Target, an ABM domain-containing protein: MSIYLTVVVKAKPEHQQEIKTLLYSLPELSKKEEACIEYDVHQSIDDENTFILNEKWESVDGLDLHNDQSYSKEFFASFDKLQEQPIIYRSK

Starting nanobody, numbered sequentially along the chain: QVQLVESGGGLVQAGGSLRLSCAASGFTLSISVVAWFRRAPGKEREFVAAIEWKGGSTYYADSVKGRFTISRDHAKNTVSLQMNSLRPEDTAVYYCAANLFRIPGLAVAGLYQYWGQGTRVTVSA

All structures here are computed, and every effect on binding is a prediction drawn from them rather than a measurement.

## Round 1: R102F

Arg102 in the binder's CDR3 forms a salt bridge with target Glu84, hydrogen-bonds to the Gln85 backbone and lies against Gln85 and Ile87. Its main chain pairs with that of target Pro86 and Ile88. Swapping it for phenylalanine is predicted to weaken binding greatly, so the starting design remains the parent.

The model cannot place this variant reliably. A plausible cause is that an aromatic ring offers neither the charge nor the hydrogen bond donors of arginine.

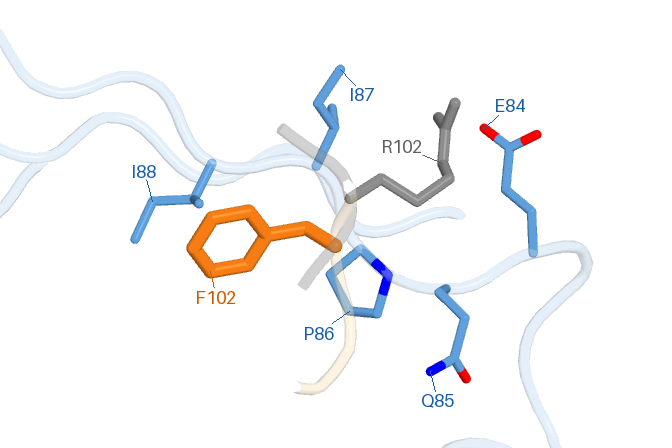
R102F is overlaid on the parent's pose beside target Glu84 through Ile88, with the old side chain gray, the new one orange and the target's residues blue. The close-ups each come from a single predicted structure, whose polar contacts are dashed; some don't hold up in repeat predictions, and the text doesn't count them.

## Round 2: G105N

Gly105, a CDR3 residue with no lasting target contact, becomes asparagine. Predicted affinity increases, and G105N joins the parent.

Asn105 makes no consistent contact either, so the interface does not explain the gain. Replacing a flexible glycine may help the loop hold its shape.

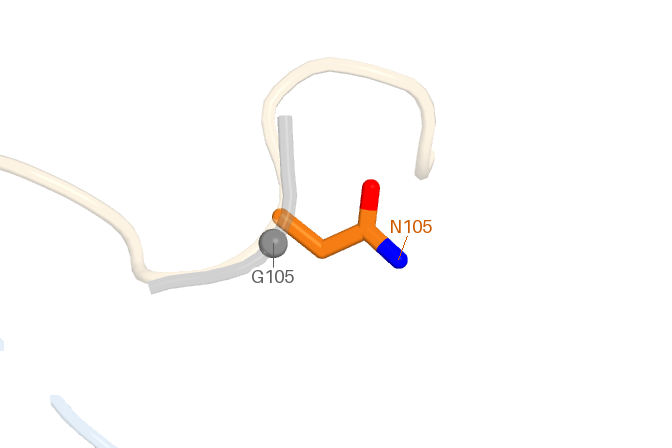
G105N is shown with no target residue near enough to draw.

## Round 3: R102M

Methionine replaces binder Arg102, the partner of target Glu84 and Gln85. By the model, this variant is less likely to bind, and the parent stands.

Met102 keeps the main-chain pairing with target Pro86 and Ile88 and still rests on Ile87, while binder Ser32 gains a hydrogen bond to Gln85. The salt bridge and the bond to the Gln85 backbone are gone. A flexible nonpolar chain seems able to stand in for arginine's stem but not its charged tip.

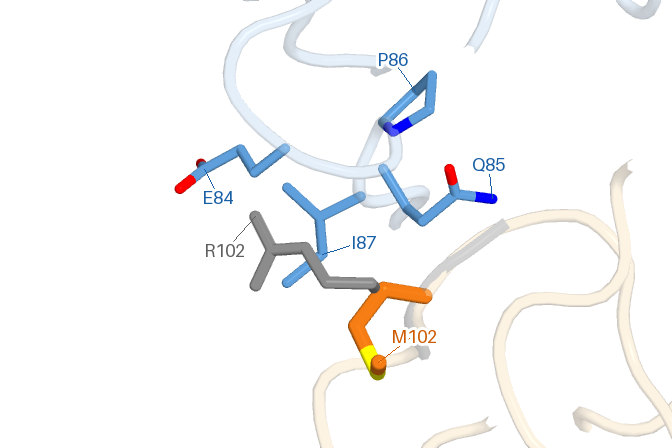
R102M appears with target Glu84, Gln85, Pro86 and Ile87.

## Round 4: L111A

Leu111 in CDR3, which leans on target Arg90, is trimmed to alanine. The swap is predicted to strengthen binding substantially and is carried forward with G105N.

Ala111 only grazes Arg90. The leucine may have crowded this charged residue or constrained the loop, which would make its contact a net cost.

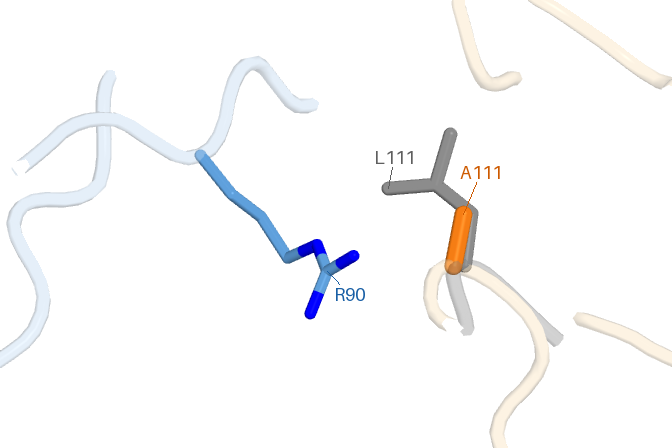
L111A is shown next to target Arg90.

## Round 5: N99L

Leucine takes the place of Asn99, a CDR3 residue in marginal contact with target Ile88. Predicted affinity decreases sharply, and the swap is dropped.

Leu99 finds no stable partner on the target, and binder Arg102 loses its packing against Glu84. The asparagine's polar amide may support the loop shape that positions Arg102, a job the similarly sized leucine could not do.

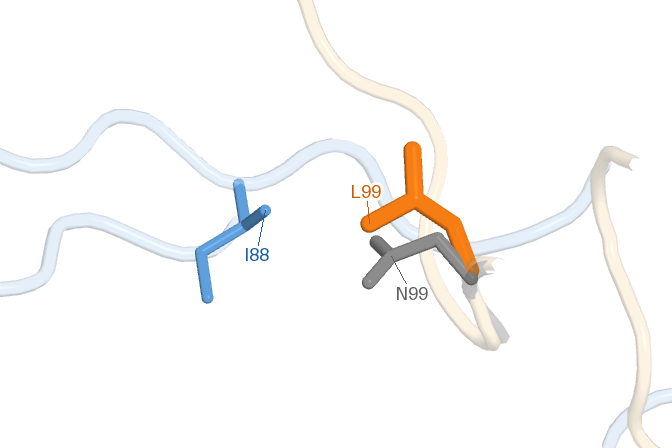
N99L is shown near target Ile88.

## Round 6: K54Y

Lys54 in CDR2 hydrogen-bonds to target Gln85 and is changed to tyrosine. The model makes this design less likely to bind, so lysine stays.

Tyr54 lies against Gln85 without the hydrogen bond. Binder Ser32 picks up a bond to Gln85, but Arg102 no longer sits snugly against target Glu84. A ring probably fits this polar cluster less well than a slender chain ending in an amine.

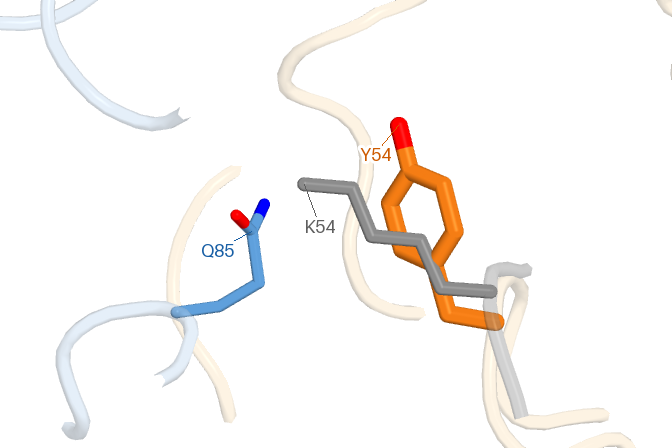
K54Y appears beside target Gln85.

## Round 7: G110H

Gly110 in CDR3 uses its backbone to hydrogen-bond to target Arg90. Histidine here is predicted to weaken binding, leaving the parent unchanged.

His110 retains that bond and adds another to Arg90, so the contacts alone do not account for the decline. Accommodating the ring may cost more than the added bond returns.

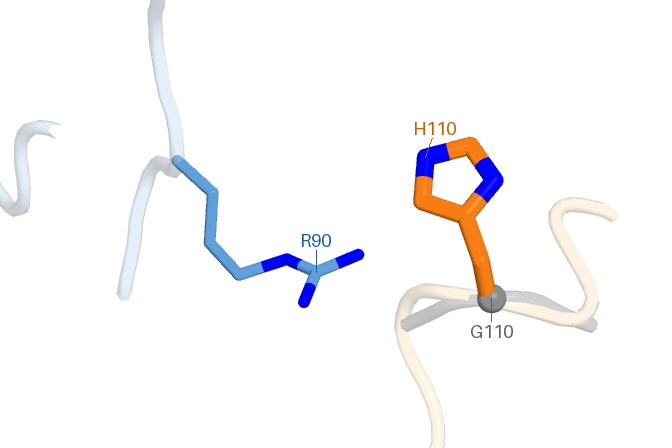
G110H is shown with target Arg90.

## Round 8: S32L

Ser32 in CDR1, nestled against target Gln85, becomes leucine. Predicted affinity decreases steeply, and the parent keeps serine.

Leu32 still touches Gln85, but binder Arg102 loses both its packing against Glu84 and its hydrogen bond to the Gln85 backbone. The larger side chain appears to disturb the neighboring arginine's fit.

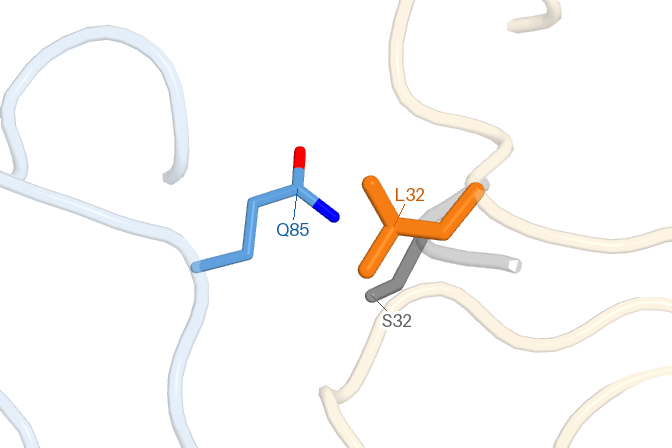
S32L is drawn alongside target Gln85.

## Round 9: G110S

Serine replaces binder Gly110, whose backbone bonds to target Arg90. Predicted affinity is essentially unchanged, and the swap is not adopted.

Like histidine, Ser110 keeps the backbone bond and adds a side-chain bond to Arg90. The comparison suggests that a small residue is easier to accommodate here and that the extra bond brings little net benefit.

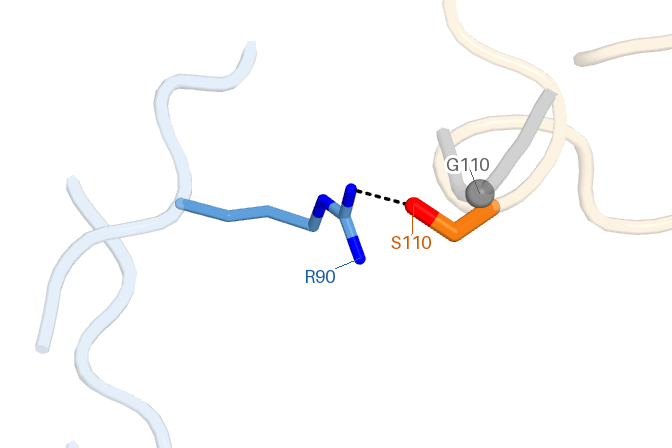
G110S appears next to target Arg90.

## Round 10: S30A

In the current parent, CDR1 residue Ser30 hydrogen-bonds through its backbone to target Gln85. With alanine in its place, the design is about as likely to bind, by the model, and serine is retained.

Ala30 preserves the backbone bond and rests against target Phe79. The hydroxyl seems dispensable, as expected if the useful bond comes from the main chain.

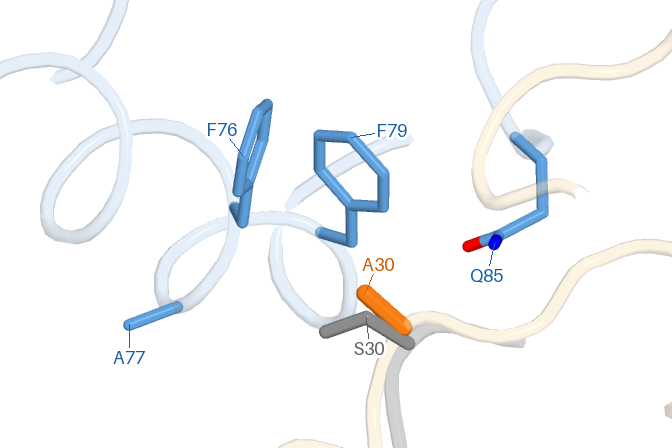
S30A is shown among target Phe76, Ala77, Phe79 and Gln85.

## Round 11: R102W

Tryptophan is tried in place of binder Arg102, which lies along target Glu84, Gln85 and Ile87 and supplies the salt bridge. A large decrease in predicted affinity follows, and arginine stays.

Trp102 holds only the main-chain bonds to Pro86 and Ile88 and the contact with Ile87. Phenylalanine, methionine and tryptophan all remove the charge, the likely common cause of their losses. The aromatics may fare worse because rigid rings also fit poorly.

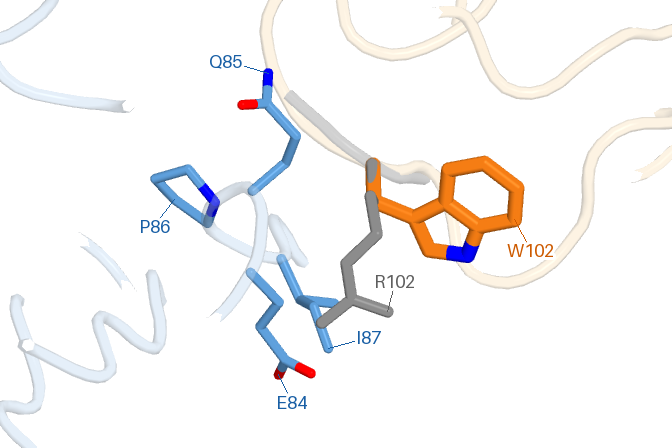
R102W is drawn with target Glu84, Gln85, Pro86 and Ile87.

## Round 12: N99M

Binder Asn99, which just brushes target Ile88, is swapped for methionine. The variant is far less likely to bind, according to the model, and is set aside.

No dependable bound arrangement emerges, so there are no new contacts to read. Together with N99L, the result suggests that CDR3 relies on this polar residue for its shape.

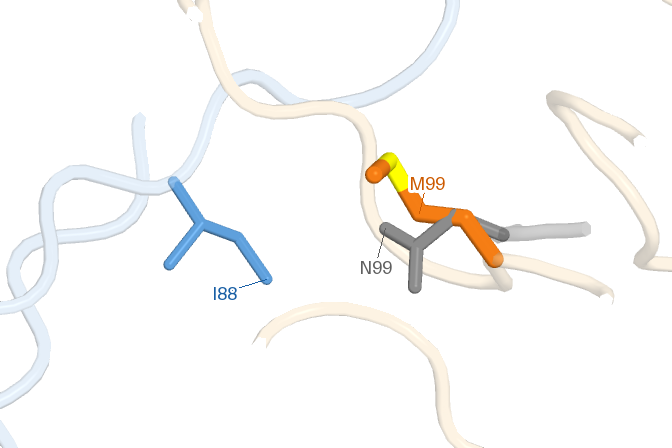
N99M is shown with target Ile88.

## Round 13: S32N

Asparagine replaces Ser32, the CDR1 residue tucked against target Gln85. This is predicted to weaken binding severely, and the parent stands.

Asn32 maintains contact with Gln85, and binder Phe27 gains contact with target Phe76. However, Arg102 loses the same interactions with Glu84 and Gln85 as in S32L. Since polar and nonpolar replacements do similar damage, size is the likelier problem.

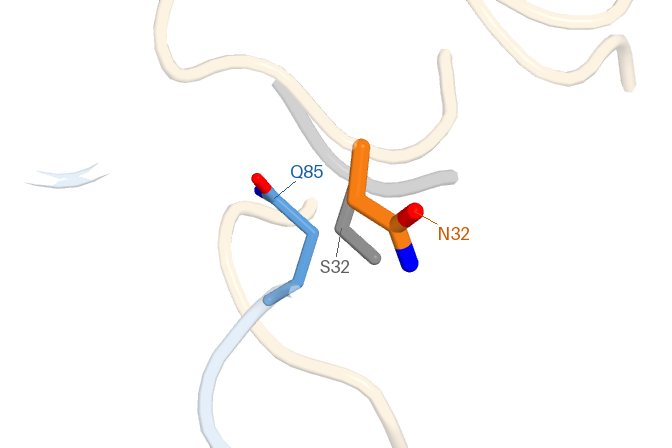
S32N appears beside target Gln85.

## Round 14: F101N

Phe101 in CDR3 sits among target Val7, Phe75, Phe76, Phe79, Pro86 and Ile88. On changing it to asparagine, predicted affinity decreases dramatically, so phenylalanine is kept.

The model settles on no trustworthy complex. A short polar amide presumably cannot fill this hydrophobic pocket between helix and strands, and burying it would cost its hydrogen bonds to water.

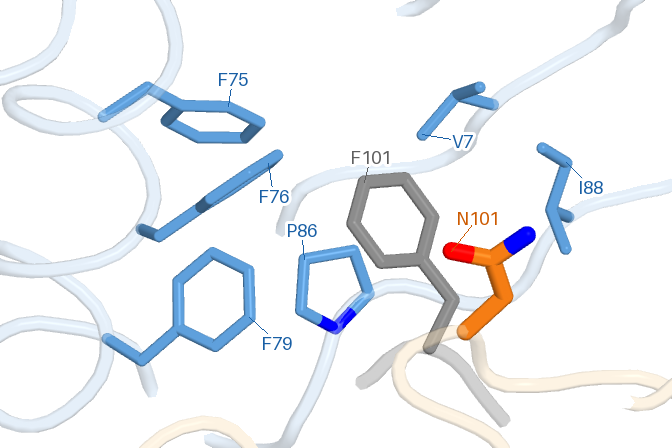
F101N is overlaid on the parent's pose among target Val7, Phe75, Phe76, Phe79, Pro86 and Ile88.

## Round 15: Q113P

Gln113, near the end of CDR3, has only glancing contact with target Asn67 and becomes proline. By the model, the variant is more likely to bind, and Q113P enters the parent.

Pro113 has no persistent contact with the target, so any benefit is probably indirect. Proline restricts the backbone and may favor the loop's bound conformation.

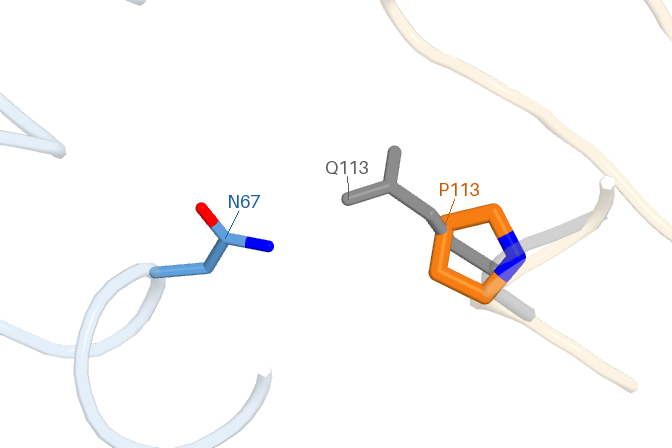
Q113P is shown with target Asn67.

## Round 16: V108I

Val108 in CDR3, at the fringe of target Arg90, is enlarged to isoleucine. Predicted binding hardly moves, and valine remains.

Ile108 does not engage the target consistently. A conservative swap at such a peripheral position probably has little to alter.

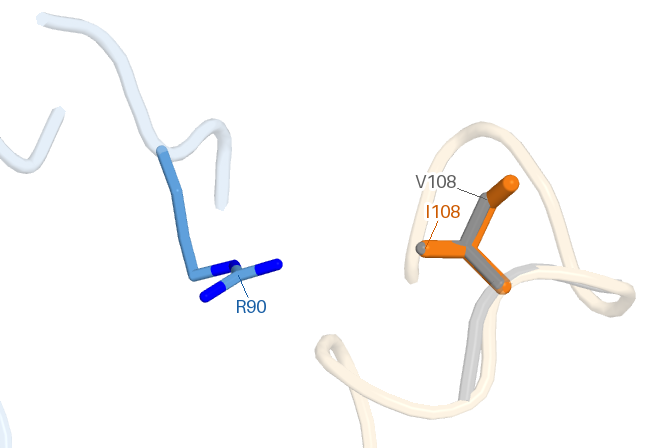
V108I is drawn near target Arg90.

## Round 17: L100W

Leu100 in CDR3 presses against target Phe76, and its backbone hydrogen-bonds to Gln85. Tryptophan here is predicted to weaken binding greatly and is not kept.

Trp100 preserves both interactions, while binder Phe27 loses contact with target Lys73. That change only partly explains so large a drop, but the bulky indole may be displacing the neighboring CDR1.

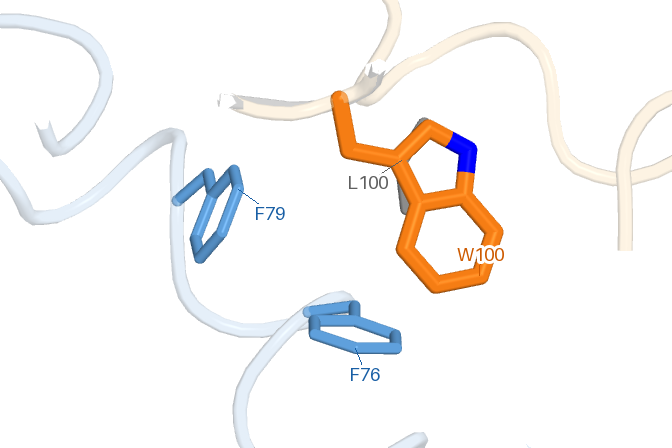
L100W appears with target Phe76 and Phe79.

## The resulting design

The best design of the series carries G105N+L111A+Q113P and is predicted to bind far more strongly than the start, with a confidently modelled interface.

Its sequence is: QVQLVESGGGLVQAGGSLRLSCAASGFTLSISVVAWFRRAPGKEREFVAAIEWKGGSTYYADSVKGRFTISRDHAKNTVSLQMNSLRPEDTAVYYCAANLFRIPNLAVAGAYPYWGQGTRVTVSA

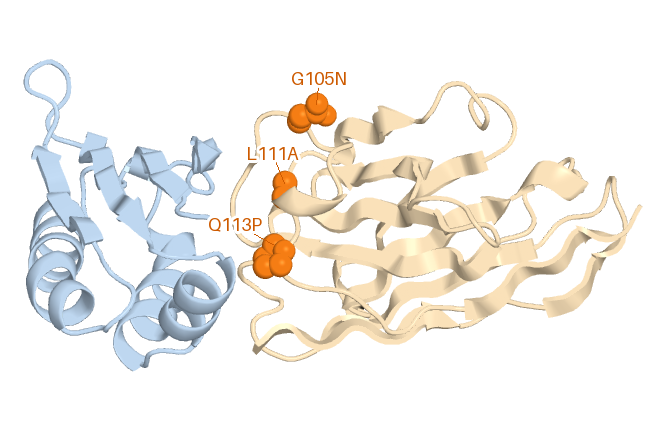
The whole final complex has the target in pale blue, the binder in pale orange and the side chains that differ from the start as orange spheres.

## What the predictions favor

The predictions favor a binder built around CDR3 positions 100 to 102. Leu100 provides a medium-sized hydrophobic side chain against target Phe76, and Phe101 puts an aromatic ring among Val7, Phe76, Phe79 and Ile88. Arg102 pairs its backbone with target Pro86 and Ile88 while its positively charged side chain engages Glu84 and Gln85. Enlarging position 100 to tryptophan, making 101 small and polar, or removing the charge at 102 lowers predicted affinity.

Around target Gln85, the model prefers a small serine at binder position 32 and a flexible hydrogen bond donor, lysine, at 54. It also prefers asparagine at 99 to hydrophobic replacements, despite that residue's minimal contact. Position 30 accepts serine or alanine.

Near target Arg90, small binder residues do best: glycine or serine at 110 and alanine at 111. Asn105 and Pro113 are favored without lasting target contacts, perhaps because they shape the loop. Overall, the predictions favor preserving the hydrophobic anchor and the salt bridge while avoiding added bulk beside target Gln85 and Arg90.